Side-chain swaps in a minibinder against a bacterial aldolase

The site on the target, 2-dehydro-3-deoxy-6-phosphogalactonate aldolase from Thermodesulfobacteriota, poses a mixed chemical problem. Its largely helical surface is rich in alanine and glycine, which offer little to grip, and is interspersed with charged side chains that are costly to bury without a partner. All structures and binding effects here are computed estimates, with no experimental test.

Target sequence: MMAIHEILSSFPFIAITRGVEPHEAEAVGAAICSGGFRVIENPLNSPDPCRSIEIMGRVLASRALIGAGTVTTVDQGGHGQKAGGSLIISPHCDPAIIRATKEAGLISIPGVATPTEAMTALAAGADALKLFPAEIITAQAVGAFRVVLPPETVLLVVGGITPNNWQPYLQKGASGFAVGSSLYAPGRSIGDITARAAAFVRAWQVHTG

Starting binder, 76 residues: MFRFDYDFEAMTPEELAAYEAALRELSENLDEVMAAVFREYGVDTDDPEYKRVLADVRRAIDEELDRLDRFLASLN

The two are predicted to dock like this:
Amino acid sequence: MMAIHEILSSFPFIAITRGVEPHEAEAVGAAICSGGFRVIENPLNSPDPCRSIEIMGRVLASRALIGAGTVTTVDQGGHGQKAGGSLIISPHCDPAIIRATKEAGLISIPGVATPTEAMTALAAGADALKLFPAEIITAQAVGAFRVVLPPETVLLVVGGITPNNWQPYLQKGASGFAVGSSLYAPGRSIGDITARAAAFVRAWQVHTG
Amino acid sequence: MFRFDYDFEAMTPEELAAYEAALRELSENLDEVMAAVFREYGVDTDDPEYKRVLADVRRAIDEELDRLDRFLASLN
Repeated sequence: MMAIHEILSSFPFIAITRGVEPHEAEAVGAAICSGGFRVIENPLNSPDPCRSIEIMGRVLASRALIGAGTVTTVDQGGHGQKAGGSLIISPHCDPAIIRATKEAGLISIPGVATPTEAMTALAAGADALKLFPAEIITAQAVGAFRVVLPPETVLLVVGGITPNNWQPYLQKGASGFAVGSSLYAPGRSIGDITARAAAFVRAWQVHTG
Repeated sequence: MFRFDYDFEAMTPEELAAYEAALRELSENLDEVMAAVFREYGVDTDDPEYKRVLADVRRAIDEELDRLDRFLASLN
């Protein structure tokens, strides 16, 4: 299993498939992972989400890490694990969820909004931190987190990330980005999703070239 | 490099059928959908990186459809 930081150094975007349905999960997963995405978060407030996690985990096993997002209780983390998810992603910092995730051998990515929450999450064993809520996290805020956290801390920025707007966060020390509706929204064709994944690939290639 | 590379042996017949249909639709509409999405982000079809990515996506689709055709033909 590749470490999350290795995945992000190669291609710093993870996908959020809020609203994906089981019947489209395999094709959506293919489209998203076709270019460079190697992590898919399946929010538990999607339709029949454990089924979608099971499908993606099975068909993308060698290509991507598949996980449950919007996990707010230990029991929900257990449902994600049973479905075959390898990551548990939360909007908040709950050390009980973090510890249970790590005891299960899974990757833990809690949401944090303050340095205290970030330090608490790291102490509980978090593998990466999602800077949340997106509405208050600026590139300047990322820089502030970077100053006080261990230098190798994996920091993920979420909320409104497009192919055009992530670069200032990276300059301030973000490790990667969680991409939602600019990549996946219910009702999009596999063609539309593939093209949007390709737009992130092109943006990354331009940046690294 | 774009690669689909699904593990077909891990998929149900229903999943395979849906995947095949999605890939063929993508193949038929690729240029139009790519141009529209990239234009949304301010990238026109003359951009050199757009052209490289489009070519790579087309190759990846063709390769996956070939793989899928061979797999389906191998089933008894």

Each swap alters the binder and is judged against the running best, initially this starting design.

The first trial, Y19R, replaces a tyrosine in the binder's first helix that rests against target A30. The variant comes out far behind in the prediction and cannot be placed reliably. A charged, flexible arginine is probably a poor cover for alanine's methyl group.

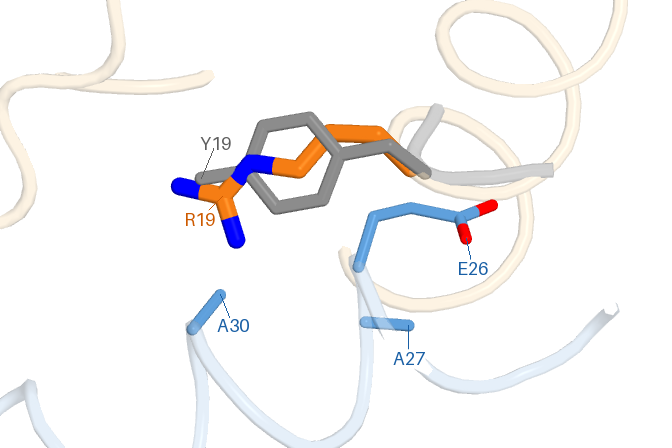
Y19R overlaid on the earlier pose near target E26, A27 and A30, with the old side chain gray, the new one orange and target residues blue. Only one of the repeated predictions is pictured each time, with dashes for its possible hydrogen bonds; the text goes by what most predictions agree on, which may be fewer bonds.

V53D changes a valine in the second helix that lies against target A198 and R202. By the score it is greatly inferior, and its binding position is uncertain. Although aspartate could in principle pair with arginine, the cost of burying a carboxylate beside A198 likely dominates.

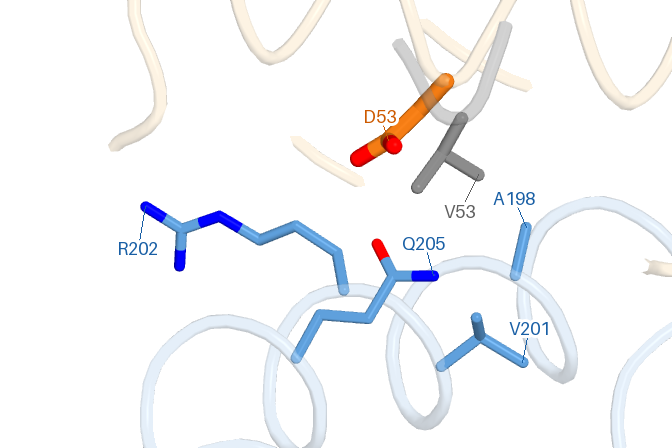
V53D overlaid on the earlier pose near target A198, V201, R202 and Q205.

D5E lengthens an acidic residue in the N-terminal loop that only grazes target R63. The model makes binding much less likely and finds no dependable arrangement. The charge is unchanged, and so faint a contact does not explain the loss.

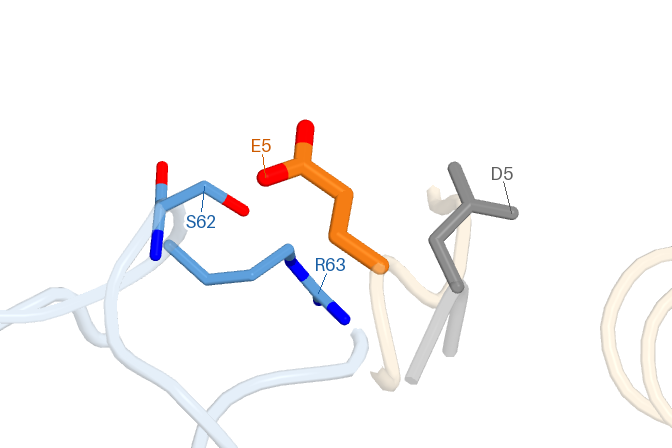
D5E overlaid on the earlier pose near target S62 and R63.

A18F puts an aromatic ring in the first helix, where alanine just brushes target E26. The prediction puts it far behind, with its placement unresolved. There may be too little room for the ring.

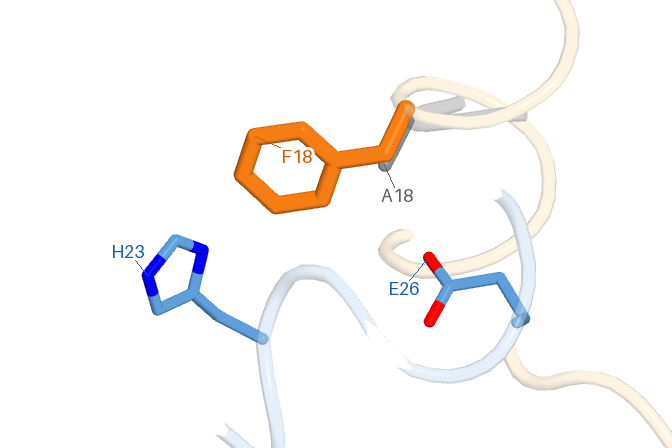
A18F overlaid on the earlier pose near target H23 and E26.

Y19D returns to the tyrosine over target A30. This variant is also much inferior by the score and has no reliable pose. With both charges faring poorly, the likely cause is loss of the ring's packing, against the target or within the binder.

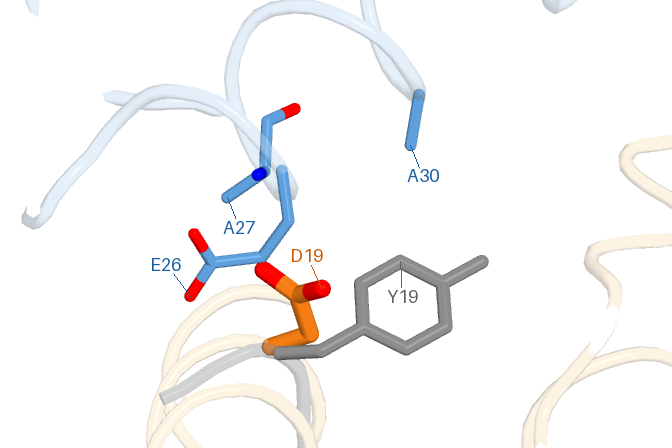
Y19D overlaid on the earlier pose near target E26, A27 and A30.

E14H replaces a first-helix glutamate in marginal contact with target E26. It comes out ahead in the prediction and becomes the running best. The histidine makes no lasting contact with the target, so the gain may come from removing a negative charge near E26.

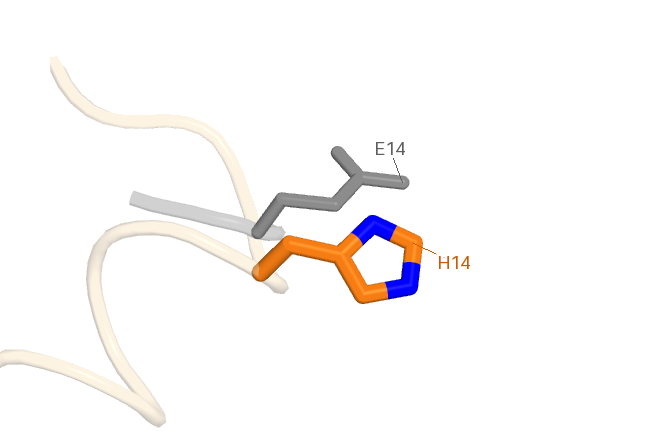
E14H, with no target residue close enough to be drawn.

F2L shrinks an N-terminal phenylalanine that nestles among target S34, G35, A198 and V201. Binding becomes far less likely, by the model, and no trustworthy pose emerges. Leucine is still hydrophobic, but it may lack the breadth to span this patch between two target helices.

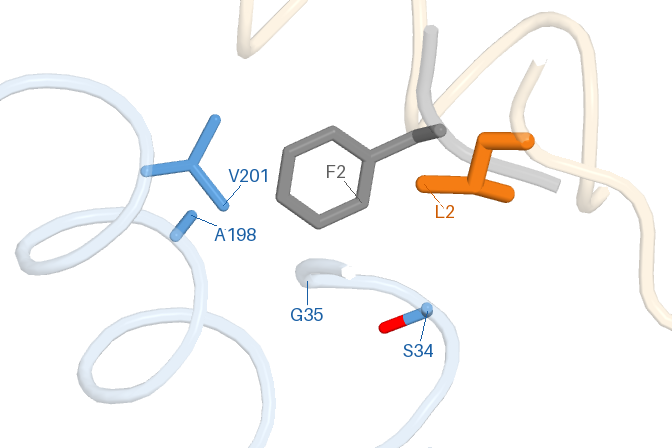
F2L beside target S34, G35, A198 and V201.

E15I removes another first-helix glutamate. In the starting design it forms a salt bridge with target R58, but in the running best it lies against the like-charged target E26. The variant is superior by the score and is carried forward with E14H. Isoleucine only skims E26, which suggests relief of repulsion more than added packing.

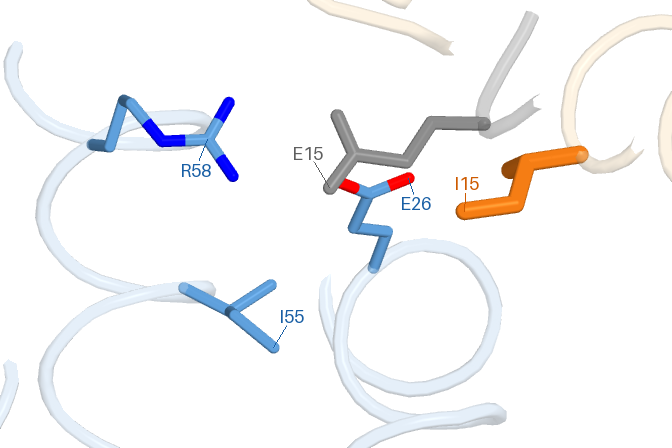
E15I beside target E26, I55 and R58.

F2T puts a small polar residue in place of the ring lying on target S34, G35, A198 and V201. It falls far behind in the prediction, with no clear docking position. Threonine presumably leaves much of the patch uncovered.

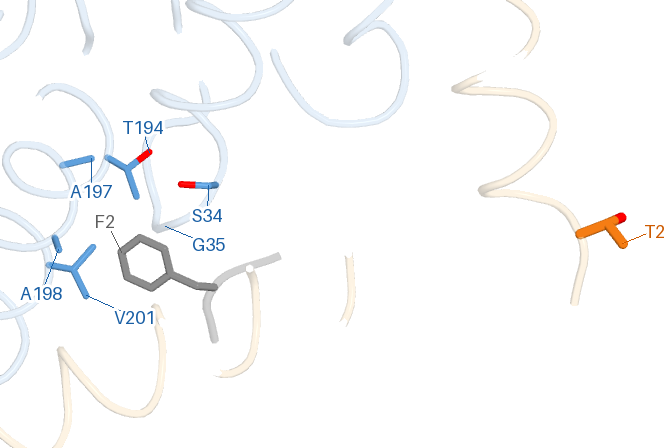
F2T overlaid on the earlier pose near target S34, G35, A198 and V201.

F2L is then tried again at that patch, now with both E14H and E15I present. It is again greatly inferior by the score and cannot be positioned with confidence. The added E15I evidently does not compensate for losing the ring.

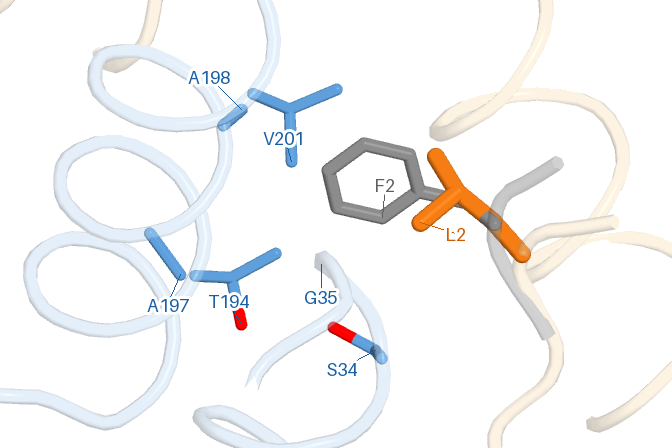
F2L in the binder carrying E15I, beside target S34, G35, T194, A198 and V201.

D47W replaces an aspartate, in the loop between the binder's helices, that forms a salt bridge with target R202. By the model, this variant is much less likely to bind, and its pose is undetermined. Tryptophan removes the charge pair and adds bulk, and either could be responsible.

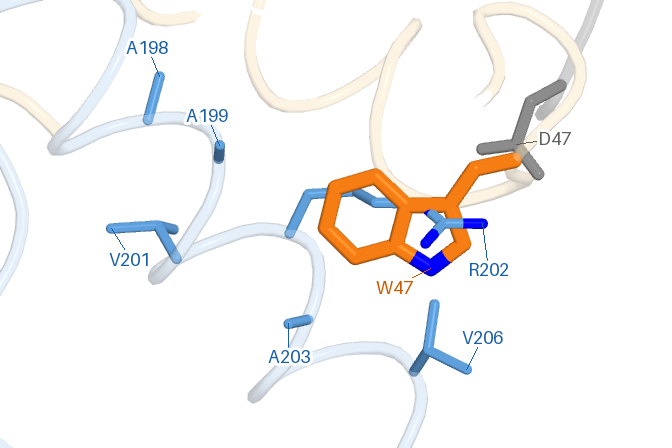
D47W overlaid on the earlier pose near target A199, R202, A203 and V206.

A22L enlarges a first-helix alanine that sits against target I190. The prediction leaves it far behind, without a dependable placement. Leucine suits isoleucine chemically, so crowding is the more plausible cause.

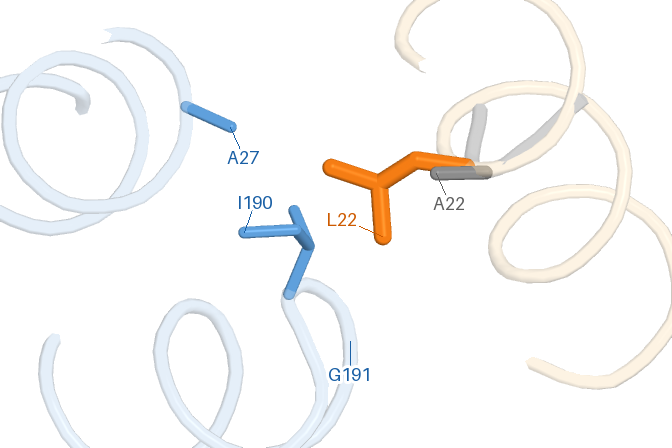
A22L overlaid on the earlier pose near target A27, I190 and G191.

D47Q exchanges the aspartate paired with target R202 for a longer, neutral amide. By the score, the result is far inferior. Glutamine still hydrogen-bonds to R202, which suggests that a neutral bond cannot stand in for the salt bridge.

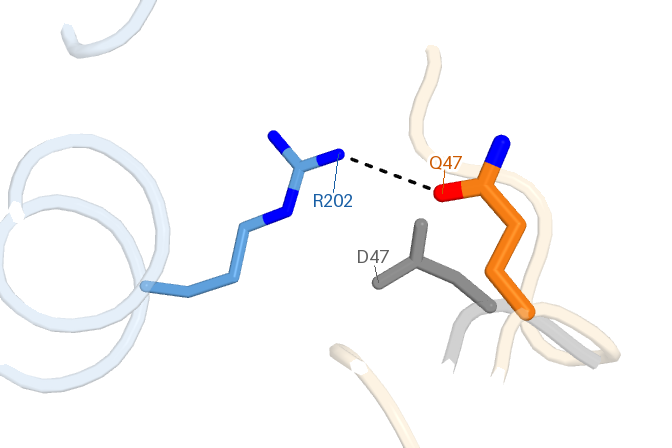
D47Q beside target R202.

D47N keeps the size of that same partner of target R202 but removes its charge. The variant comes out far behind in the prediction. Asparagine hardly reaches R202. Elsewhere, binder Y6 loses its hydrogen bond to the backbone of target A27 and gains contact with target L60 and R63, while binder V33 meets target G191. Together, the swaps at position 47 point to the negative charge as the feature that matters.

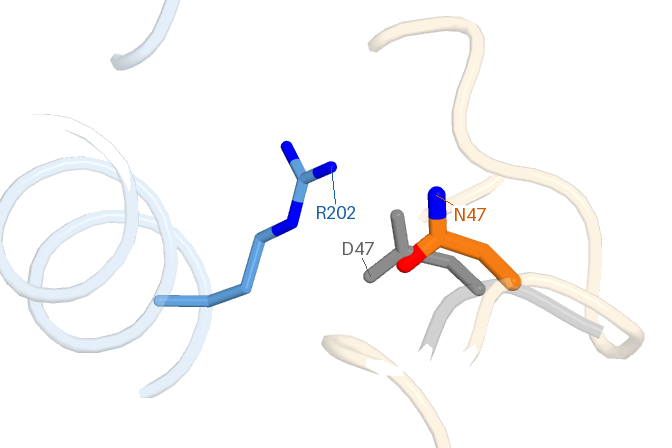
D47N beside target R202.

M34L alters a first-helix methionine that lies across target A195 and A198. The model finds the variant far less likely to bind. The binder shifts, leucine holds no consistent target contact, and binder Y6 loses its bond to the backbone of target A27. Methionine's longer, unbranched chain probably fits this surface in a way that leucine cannot.

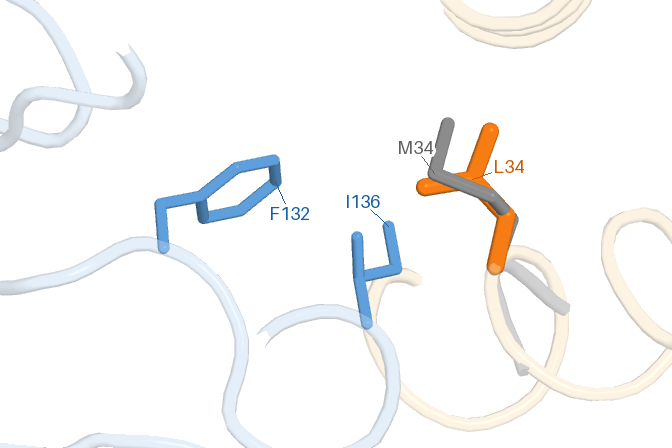
M34L, with the earlier binder overlaid on the new pose, near target F132 and I136.

Y41P replaces a tyrosine near the end of the first helix that rests on target T162, P163 and N164 and hydrogen-bonds to target N164 and R196. It is greatly inferior by the score, with no credible pose. Proline removes the ring and hydroxyl and may also distort the helix, and the trial cannot separate these effects.

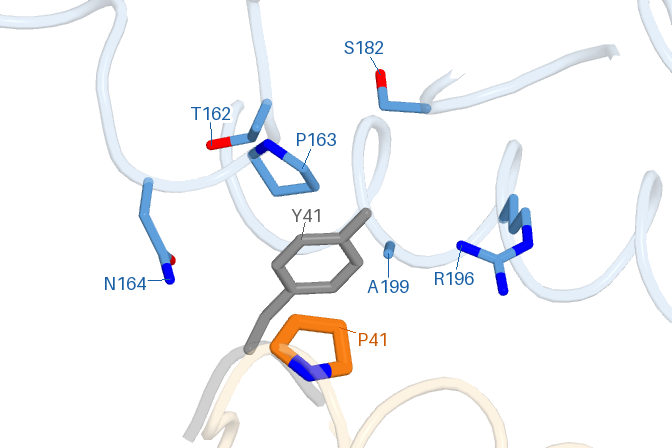
Y41P overlaid on the earlier pose near target T162, P163, N164 and R196.

The best design overall carries E14H and E15I. It comes out far ahead of the starting design in the prediction, and its interface is modeled with confidence.

Final binder: MFRFDYDFEAMTPHILAAYEAALRELSENLDEVMAAVFREYGVDTDDPEYKRVLADVRRAIDEELDRLDRFLASLN

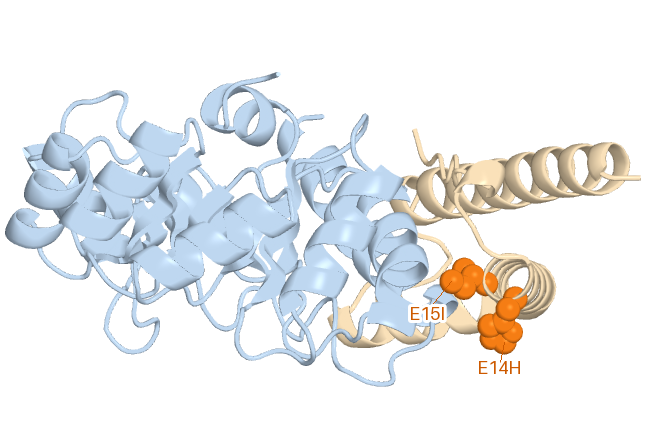
The final complex, with the target pale blue, the binder pale orange and the changed side chains as orange spheres.

For this target, the predictions favor close nonpolar packing joined to well-placed charge. On the binder, they favor an aromatic ring at position 2 over target S34, G35, A198 and V201, a flexible methionine at 34 across target A195 and A198, and a nonpolar valine at 53 beside target A198. They also favor an aspartate at 47 to pair with target R202, and a tyrosine at 41 against the target's T162–N164 loop. Binder Y19 is worth keeping, although its contact with target A30 does not persist in the final model. Binder R3, F4, Y6, L26, V37, F38, V43 and E49 add modeled contacts, as does the salt bridge from binder E40 to target R196, but no trial tests them.

The predictions disfavor glutamate at binder positions 14 and 15 near target E26, where histidine and isoleucine do better. They also argue against bulk at 18 and 22, charge at 19 and 53, a neutral residue at 47 and proline at 41. Even the conservative swaps D5E, F2L and M34L carry large predicted costs, so chemical similarity alone is a poor guide at this site.